The target was the regulator of nucleoside diphosphate kinase from Alphaproteobacteria, or possibly one domain of it: MAPEKKIRRKPSITVTRSDHERLSRLAEAHTQRDPEVSGELLTELDRARIVKDGKIGADVVCMGSTLRFTSDLGDDRTVTLVFPGEADIASGNVSVLTPIGAALIGLSAGQSIDWSARDGRVHRLTVERVEAPAPGAEPAAKRVLG

The starting design was a 65-residue minibinder: SPPSIIEIILILDQLYFDVLEYIDYIEKNNEDSDKKREAEEIAKELEEMEERVFDIYEERMKERQ

A model of the two together, with the target as the first chain:
């Protein structure tokens, strides 16, 4: 039985308890300086599914995930989603506190999201693949390497 | 190979965040208000650059028609 999805809104994201707390604190700390991205992230966190640490599905984009996404602009990129102090575009590390990072967090492989660019048009990102966070940087549960 | 439009947007978004962090540093240390004002202008210009990057992409899409 497949759940029905609301067409007008993003799907509810799934985050671990610890990430929910850390992301909420991060977003609240930036509401004055960057209210648009912080507000969007807080809105998503308010309606997020919270799971216990270590109980998040391997195909869900979480903090530290490496994911491949495509766009209706023709992009096909692999990035790692990180907190702002760890951002490094040359290494593929994209901050969650950016419009694209905030759009990707909590999505599952195969899901798409619409977001409005400054040109007034809706643009689409699709998560194609999610890789478990790298060993030694992440939670107790590890994926078996093939 | 040349960077994609999303790669350009990612770079601009990171630079924007770094400028905001610098503004917070200036405020936290009660430093020169002129430096803060200049940094705020740079942040605004980065937002405008993002919009222009999307405008350029849209223009190229029309030329392909």
């Amino acid at each position: 039985m497949a759940p029905e999805k609301k067409i007008r809104r993003k799907p509810s994201i799934t985050v671990t308890r610890s990430d929910h707390e850390r992301l909420s604190r991060l977003a609240e700390a930036h509401t004055q300086r960057d209210p648009e991205v912080s507000g969007e992230l807080l809105t998503e966190l308010d309606r997020a599914r919270i799971v216990k640490d270590g109980k998040i599905g391997a195909d869900v984009v979480c903090m530290g995930s490496t994911l491949r996404f495509t766009s209706d602009l023709g992009d096909d990129r692999t990035v790692t989603l990180v907190f702002p102090g760890e951002a490094d575009i040359a290494s593929g590390n994209v901050s969650v506190l950016t419009p694209i990072g905030a759009a990707l967090i909590g999505l599952s492989a195969g899901q798409s999201i619409d977001w409005s660019a400054r040109d007034g048009r809706v643009h689409r990102l699709t998560v194609e693949r999610v890789e478990a966070p790298a060993p030694g940087a992440e939670p107790a549960a590890k994926r078996v390497l093939g | 190979s040349p960077p994609s439009i999303i790669e350009i947007i990612l770079i601009l978004d990171q630079l924007y965040f770094d400028v905001l962090e610098y503004i917070d540093y200036i405020e936290k240390n009660n430093e020169d208000s002129d430096k803060k004002r200049e940094a705020e202008e740079i942040a605004k210009e980065l937002e405008e650059m993002e919009e222009r990057v999307f405008d350029i992409y849209e223009e190229r899409m029309k030329e392909r028609q």

The site combined hydrophobic target residues, including F69, L73, I89, V94, L97 and I100, with charged ones such as R33, D34, D75, R77, R118, D119 and R121. Binder helix 1 ran from target D75 to R33, while helix 2 faced target L73 and the segment from A117 to H123. Below, residues belong to the binder unless marked as the target's. All structures and outcomes were computed with a structural model and remain plausible but unverified predictions.

## Candidate 1: L20D+E51N

Relative to the starting design, L20D+E51N was predicted to disfavor complex formation. L20, on helix 1, had rested against target R33 and D34, whereas E51, on helix 2, had no stable partner. The variant could not be placed reliably. An aspartate near target D34 may have been repelled, but the swaps were not separated, and both were dropped.

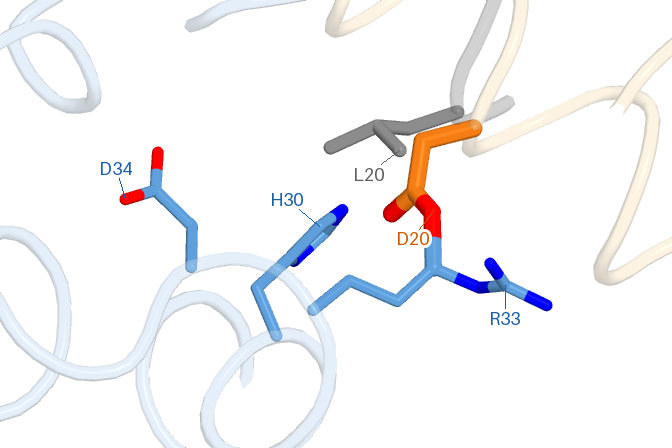
L20D near target H30, R33 and D34, with the old side chain gray, the new one orange and target residues blue. Dashes in these pictures mark polar contacts in a single prediction; the text goes by what most predictions agree on, which may be fewer bonds.

## Candidate 2: E51D

For E51D, predicted binding was on a par with the current lead, still the starting design. The shorter acid only grazed target R118 and D119, apparently adding little, and was not kept.

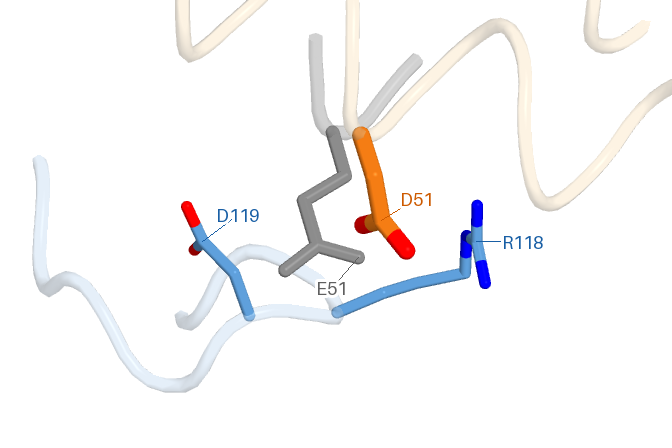
E51D with target R118 and D119.

## Candidate 3: K36L+E47K

With K36L+E47K, modelled binding came out about equal to that of the current lead. Both positions lay on helix 2, and position 36 made no lasting contact in either form. E47 had leaned on target R118, while K47 just brushed target E36 and R118, suggesting that the original contact mattered little. Neither swap was retained.

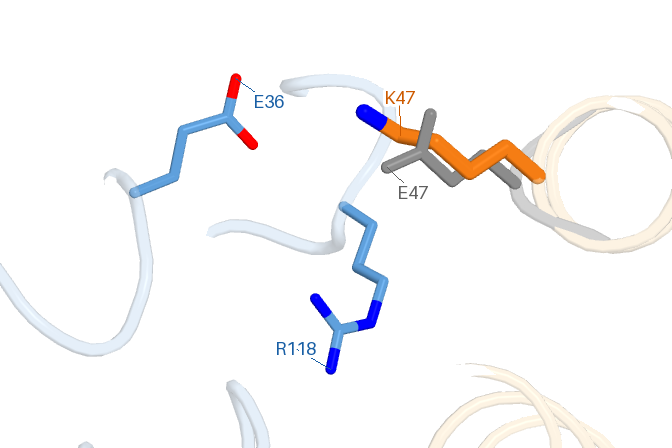
E47K with target E36 and R118.

## Candidate 4: E51Q+E58R

When E51Q+E58R was introduced, predicted binding held steady. Q51 settled against target D119, while the swap at 58, further along helix 2, replaced a salt bridge to target R121 with two neighboring positive charges. The effects may have cancelled, or both may have been small. The current lead stood.

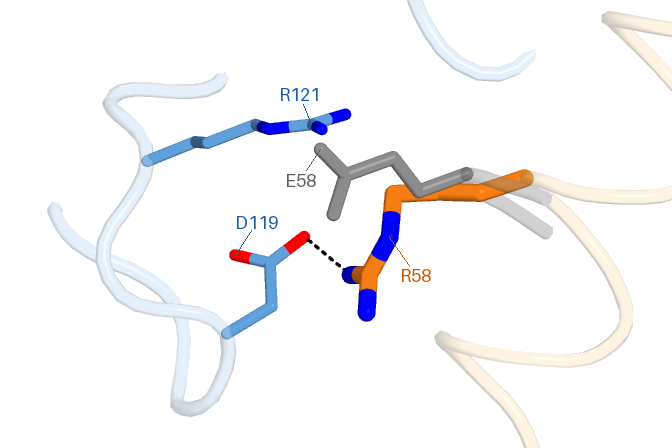
E58R with target D119 and R121.

## Candidate 5: E50A

E50A was a computed regression from the current lead and was discarded. E50, on helix 2, had only skimmed target R118, and the variant had no dependable binding geometry, so the contacts explained little. A lost attraction between acid and arginine was one possibility.

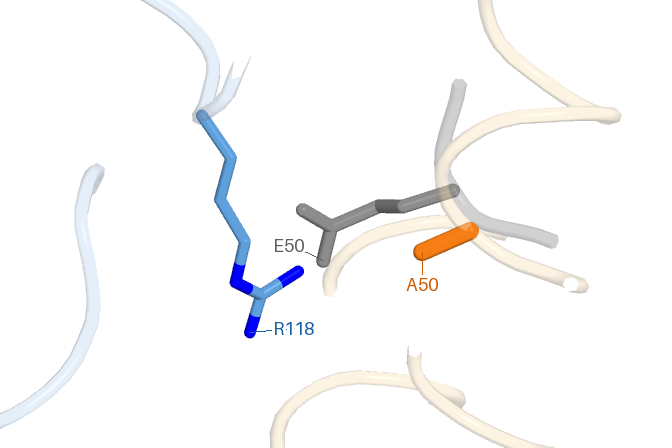
E50A with target R118.

## Candidate 6: E51S

E51S yielded a binder predicted to be tighter than the current lead, which it replaced. Where glutamate had found no stable partner, serine nestled against target D119 and hydrogen-bonded to target D119 and R121, including a backbone hydrogen bond with the latter. A small, neutral hydroxyl probably suited this spot beside an aspartate better than an acid or a longer amide. The gain came although F54 lost contact with target L73 and D119.

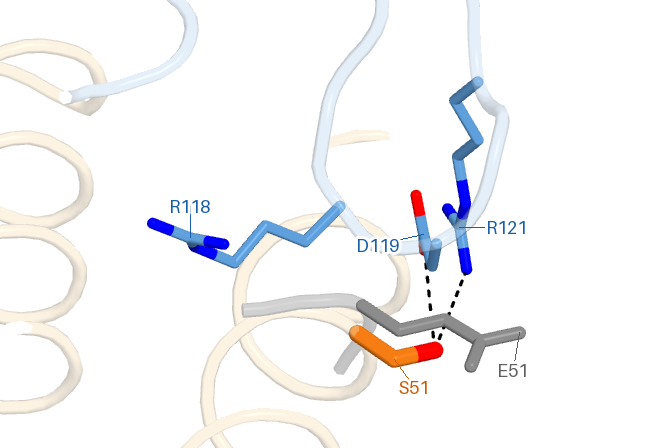
E51S with target R118, D119 and R121.

## Candidate 7: Y16D

Relative to the current lead, Y16D seemed to disfavor the modelled complex. The tyrosine, on helix 1, had lain against target R118, whereas the aspartate sat near the like-charged target D34. Lost aromatic packing and added repulsion probably both contributed, and Y16 was kept.

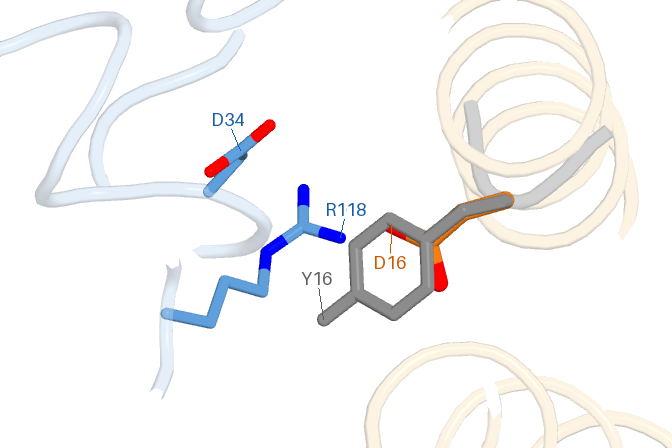
Y16D with target D34 and R118.

## Candidate 8: E50K+F54S

For E50K+F54S, the result was a large loss in predicted binding. On helix 2, E50 had contacted target R118, and F54 had covered target A117, R121 and H123. No reliable arrangement emerged for the variant. Lysine may have repelled the arginine, and serine could hardly replace an aromatic surface, but their shares were unresolved. Both were rejected.

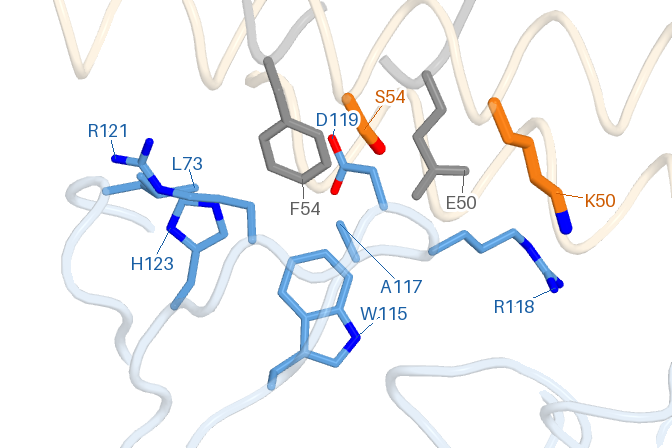
E50K+F54S with target residues including A117, R118, R121 and H123.

## Candidate 9: Q14R

With Q14R, computed binding came out weaker than for the current lead. The arginine, midway along helix 1, preserved the glutamine's contact with target A87 and added a hydrogen bond to its backbone. However, D13 parted from target P99, and Y57 lost its hydrogen bond to the backbone of target L73. Accommodating the longer side chain may have shifted the binder, and the swap was dropped.

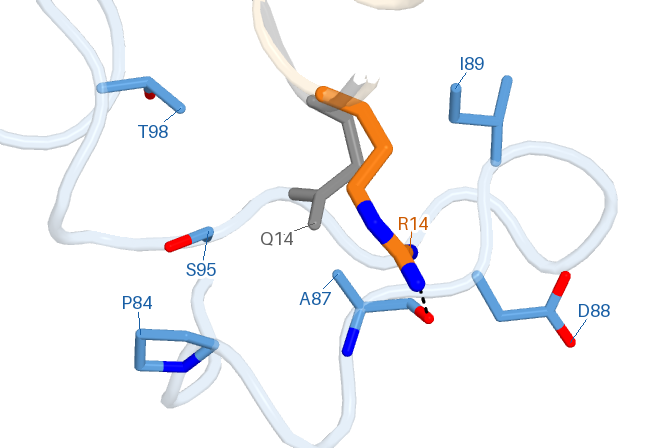
Q14R with target residues including P84, A87, D88 and I89.

## Candidate 10: I23D+S51K

When I23D+S51K was introduced, predicted binding declined sharply. I23, on helix 1, had rested on target R33, and S51 had hydrogen-bonded to target D119 and R121. The variant could not be positioned with confidence. Lysine was probably too long to reproduce the serine's bonds, although the loss of isoleucine may also have counted. Neither swap was kept.

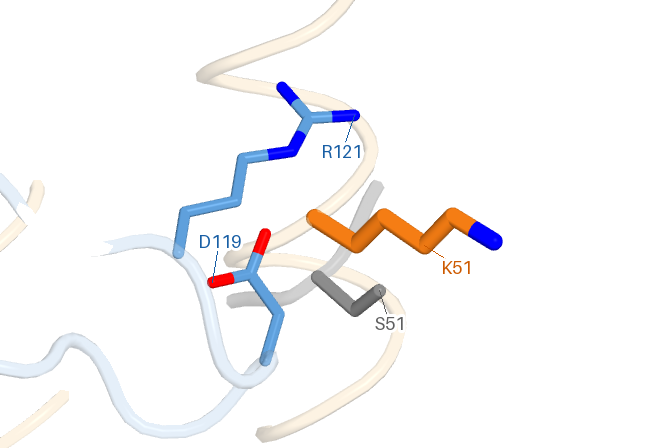
S51K with target D119 and R121.

## Candidate 11: E7L+Y57H

E7L+Y57H was a predicted improvement and became the current lead. L7, early in helix 1, stayed against target R77 without the glutamate's salt bridge. H57, on helix 2, only grazed target L73, giving up the tyrosine's packing and its hydrogen bond to that backbone. Q14 also lost contact with target A87. These losses did not explain the gain, and neither swap could be credited alone.

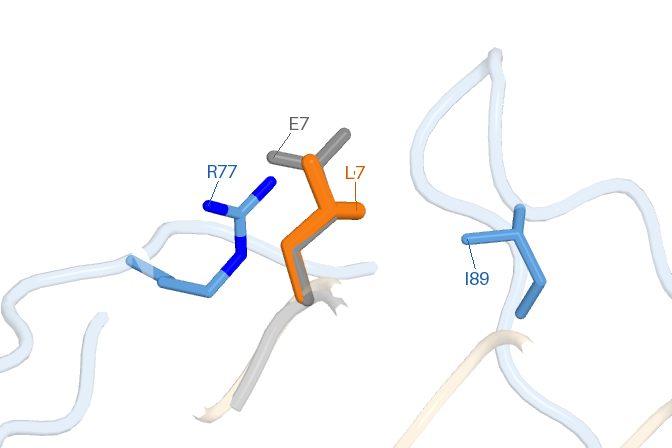
E7L with target R77 and I89.

## Candidate 12: I6N

I6N produced a far looser binder in the prediction and was discarded. I6, early in helix 1, had been seated among target F69, D75, R77, I100 and W115. Asparagine kept the backbone hydrogen bond with target D75 and added another bond to it, but packed against that residue alone. E21 also lost its hydrogen bond to target H30. The new polar contact apparently could not repay the lost hydrophobic burial.

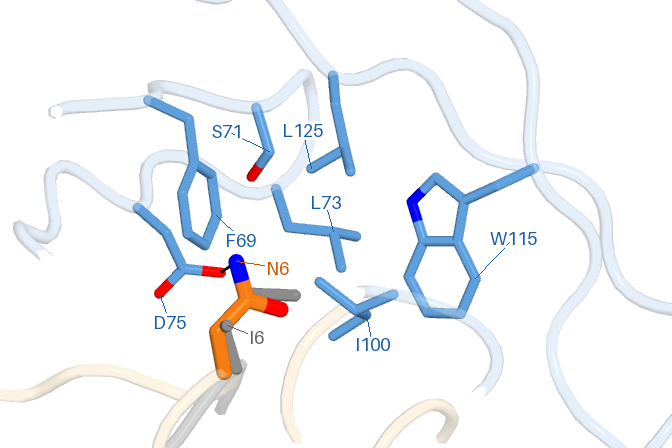
I6N with target residues including F69, D75, I100 and W115.

## Candidate 13: D24S

Relative to the current lead, D24S was predicted to leave complex formation unaffected. On helix 1, the salt bridge to target R33 gave way to a hydrogen bond and packing with the same arginine, seemingly an even exchange. The current lead was unchanged.

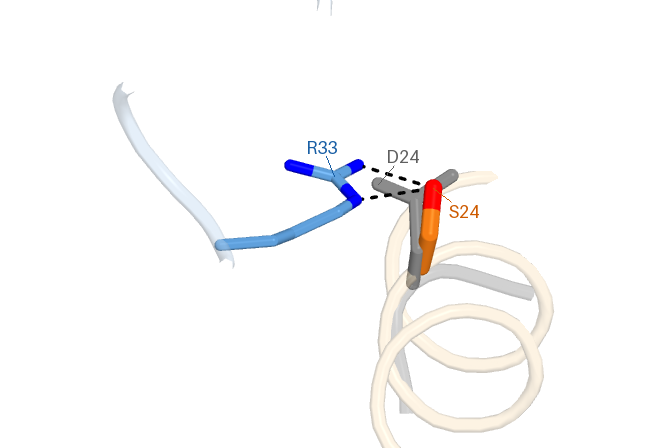
D24S with target R33.

## Candidate 14: I6H+L7I

For I6H+L7I, computed binding fell far below that of the current lead. I6 had filled the hydrophobic patch around target F69, I100 and W115, and L7 had lain along target R77. The variant had no trustworthy placement and was rejected. A poor fit of polar histidine would agree with I6N, though L7I may have contributed.

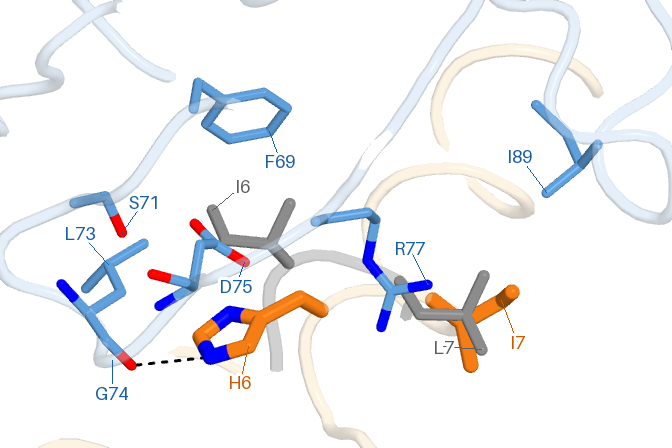
I6H+L7I with target residues including F69, L73, D75 and R77.

## Candidate 15: E21M+D24S

With E21M+D24S, predicted binding came out stronger, and both swaps entered the current lead. M21, on helix 1, packed against target H30 in place of the glutamate's hydrogen bond. S24 hydrogen-bonded to target R33 in place of the salt bridge, and H57 settled onto target L73. Because D24S alone had been neutral, methionine against the histidine ring probably supplied the gain, perhaps helped by the serine.

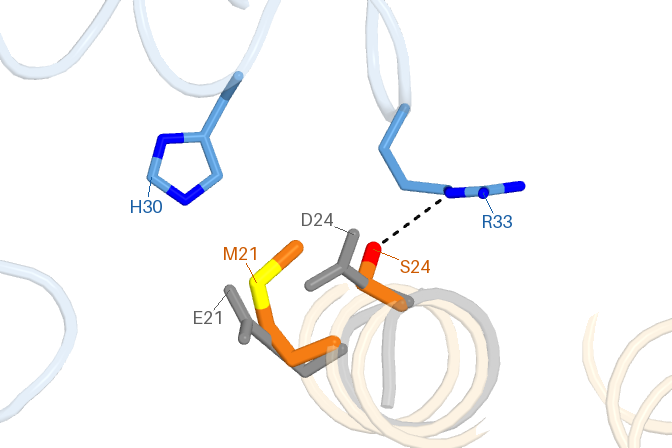
E21M+D24S with target H30 and R33.

## Candidate 16: F17D+D55W

When F17D+D55W was introduced, modelled binding declined steeply. F17, on helix 1, had fitted against target H30, P84 and L97, whereas D17 brought a negative charge near target D34. On helix 2, W55 forfeited a salt bridge to target R121 and found no lasting partner. M21 also left target H30, and S51 lost its backbone hydrogen bond with target R121. Either swap could have been costly, and both were dropped.

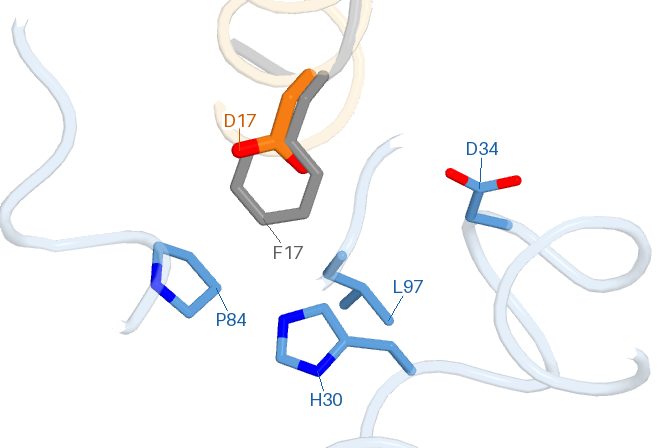
F17D with target H30, D34, P84 and L97.

## Candidate 17: L10P+E50F

L10P+E50F was a large predicted regression and was not adopted. L10 had been tucked against target I89, V94 and I100, and E50 had hydrogen-bonded to the backbone of target R118. The variant's position on the target was uncertain. Proline probably distorted helix 1, and a phenylalanine side chain cannot form that bond, but the effects were not separable.

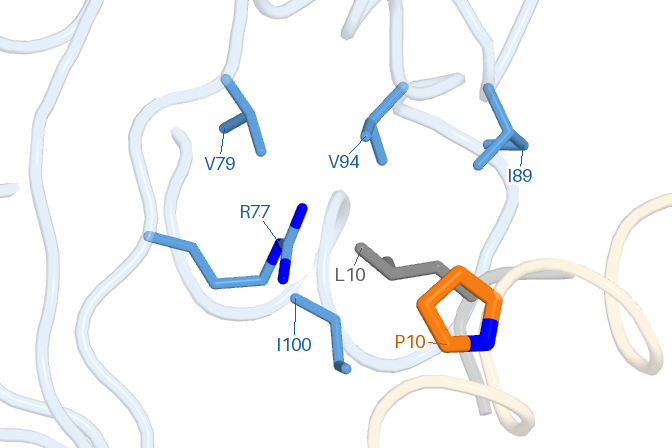
L10P, with the variant laid onto the earlier design's pose, near target R77, V79, I89, V94 and I100.

## Candidate 18: I23D+H57I

I23D+H57I gave a binder expected to be much looser than the current lead. Position 23 only brushed target R33 before and after, while position 57 moved from target L73 to D119. I9 gained contacts with target A117 and D119, and L12 with target R118, but I6, L10 and I11 lost target I100, V94 and I89, respectively. This suggested a shift away from the hydrophobic patch, attributable to neither swap alone. Both were rejected.

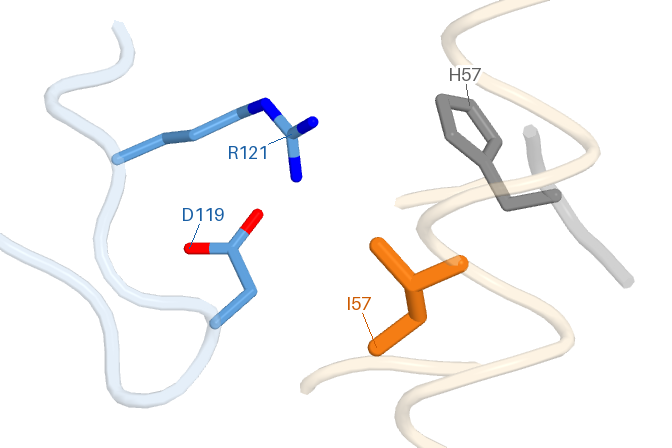
H57I, with the old binder laid onto the new pose, near target D119 and R121.

## Final design and target preferences

The best design was candidate 15, which carried E7L+E21M+D24S+E51S+Y57H and was predicted to bind far better than the start: SPPSIILIILILDQLYFDVLMYISYIEKNNEDSDKKREAEEIAKELEEMESRVFDIHEERMKERQ

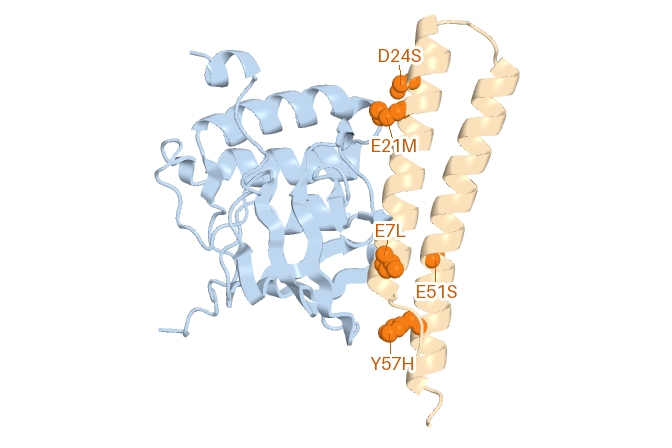
The final complex, with the target pale blue, the binder pale orange and side chains that differ from the start as orange spheres.

The predictions favored a hydrophobic face on helix 1: I6 against target F69, I100 and W115, L10 against target I89, V94 and I100, and F17 against target H30, P84 and L97. Y16 on target R118, L20 beside target R33 and D34, and M21 on target H30 extended it. Of these, only positions 6 and 16 were tested alone. On helix 2, the predictions favored glutamate at 50 near target R118, a small hydrogen-bonding serine at 51 beside target D119 and R121, and, on evidence from paired swaps, an aromatic at 54 and an acid at 55.

Some salt bridges appeared dispensable, since serine served at 24 and leucine at 7 was favored together with histidine at 57. The predictions argued against polar residues at 6, acids near target D34 and, less directly, proline within helix 1, aspartate at 23 and lysine at 51. They also disfavored hydrogen bonds gained at the expense of established contacts, as with I6N and Q14R.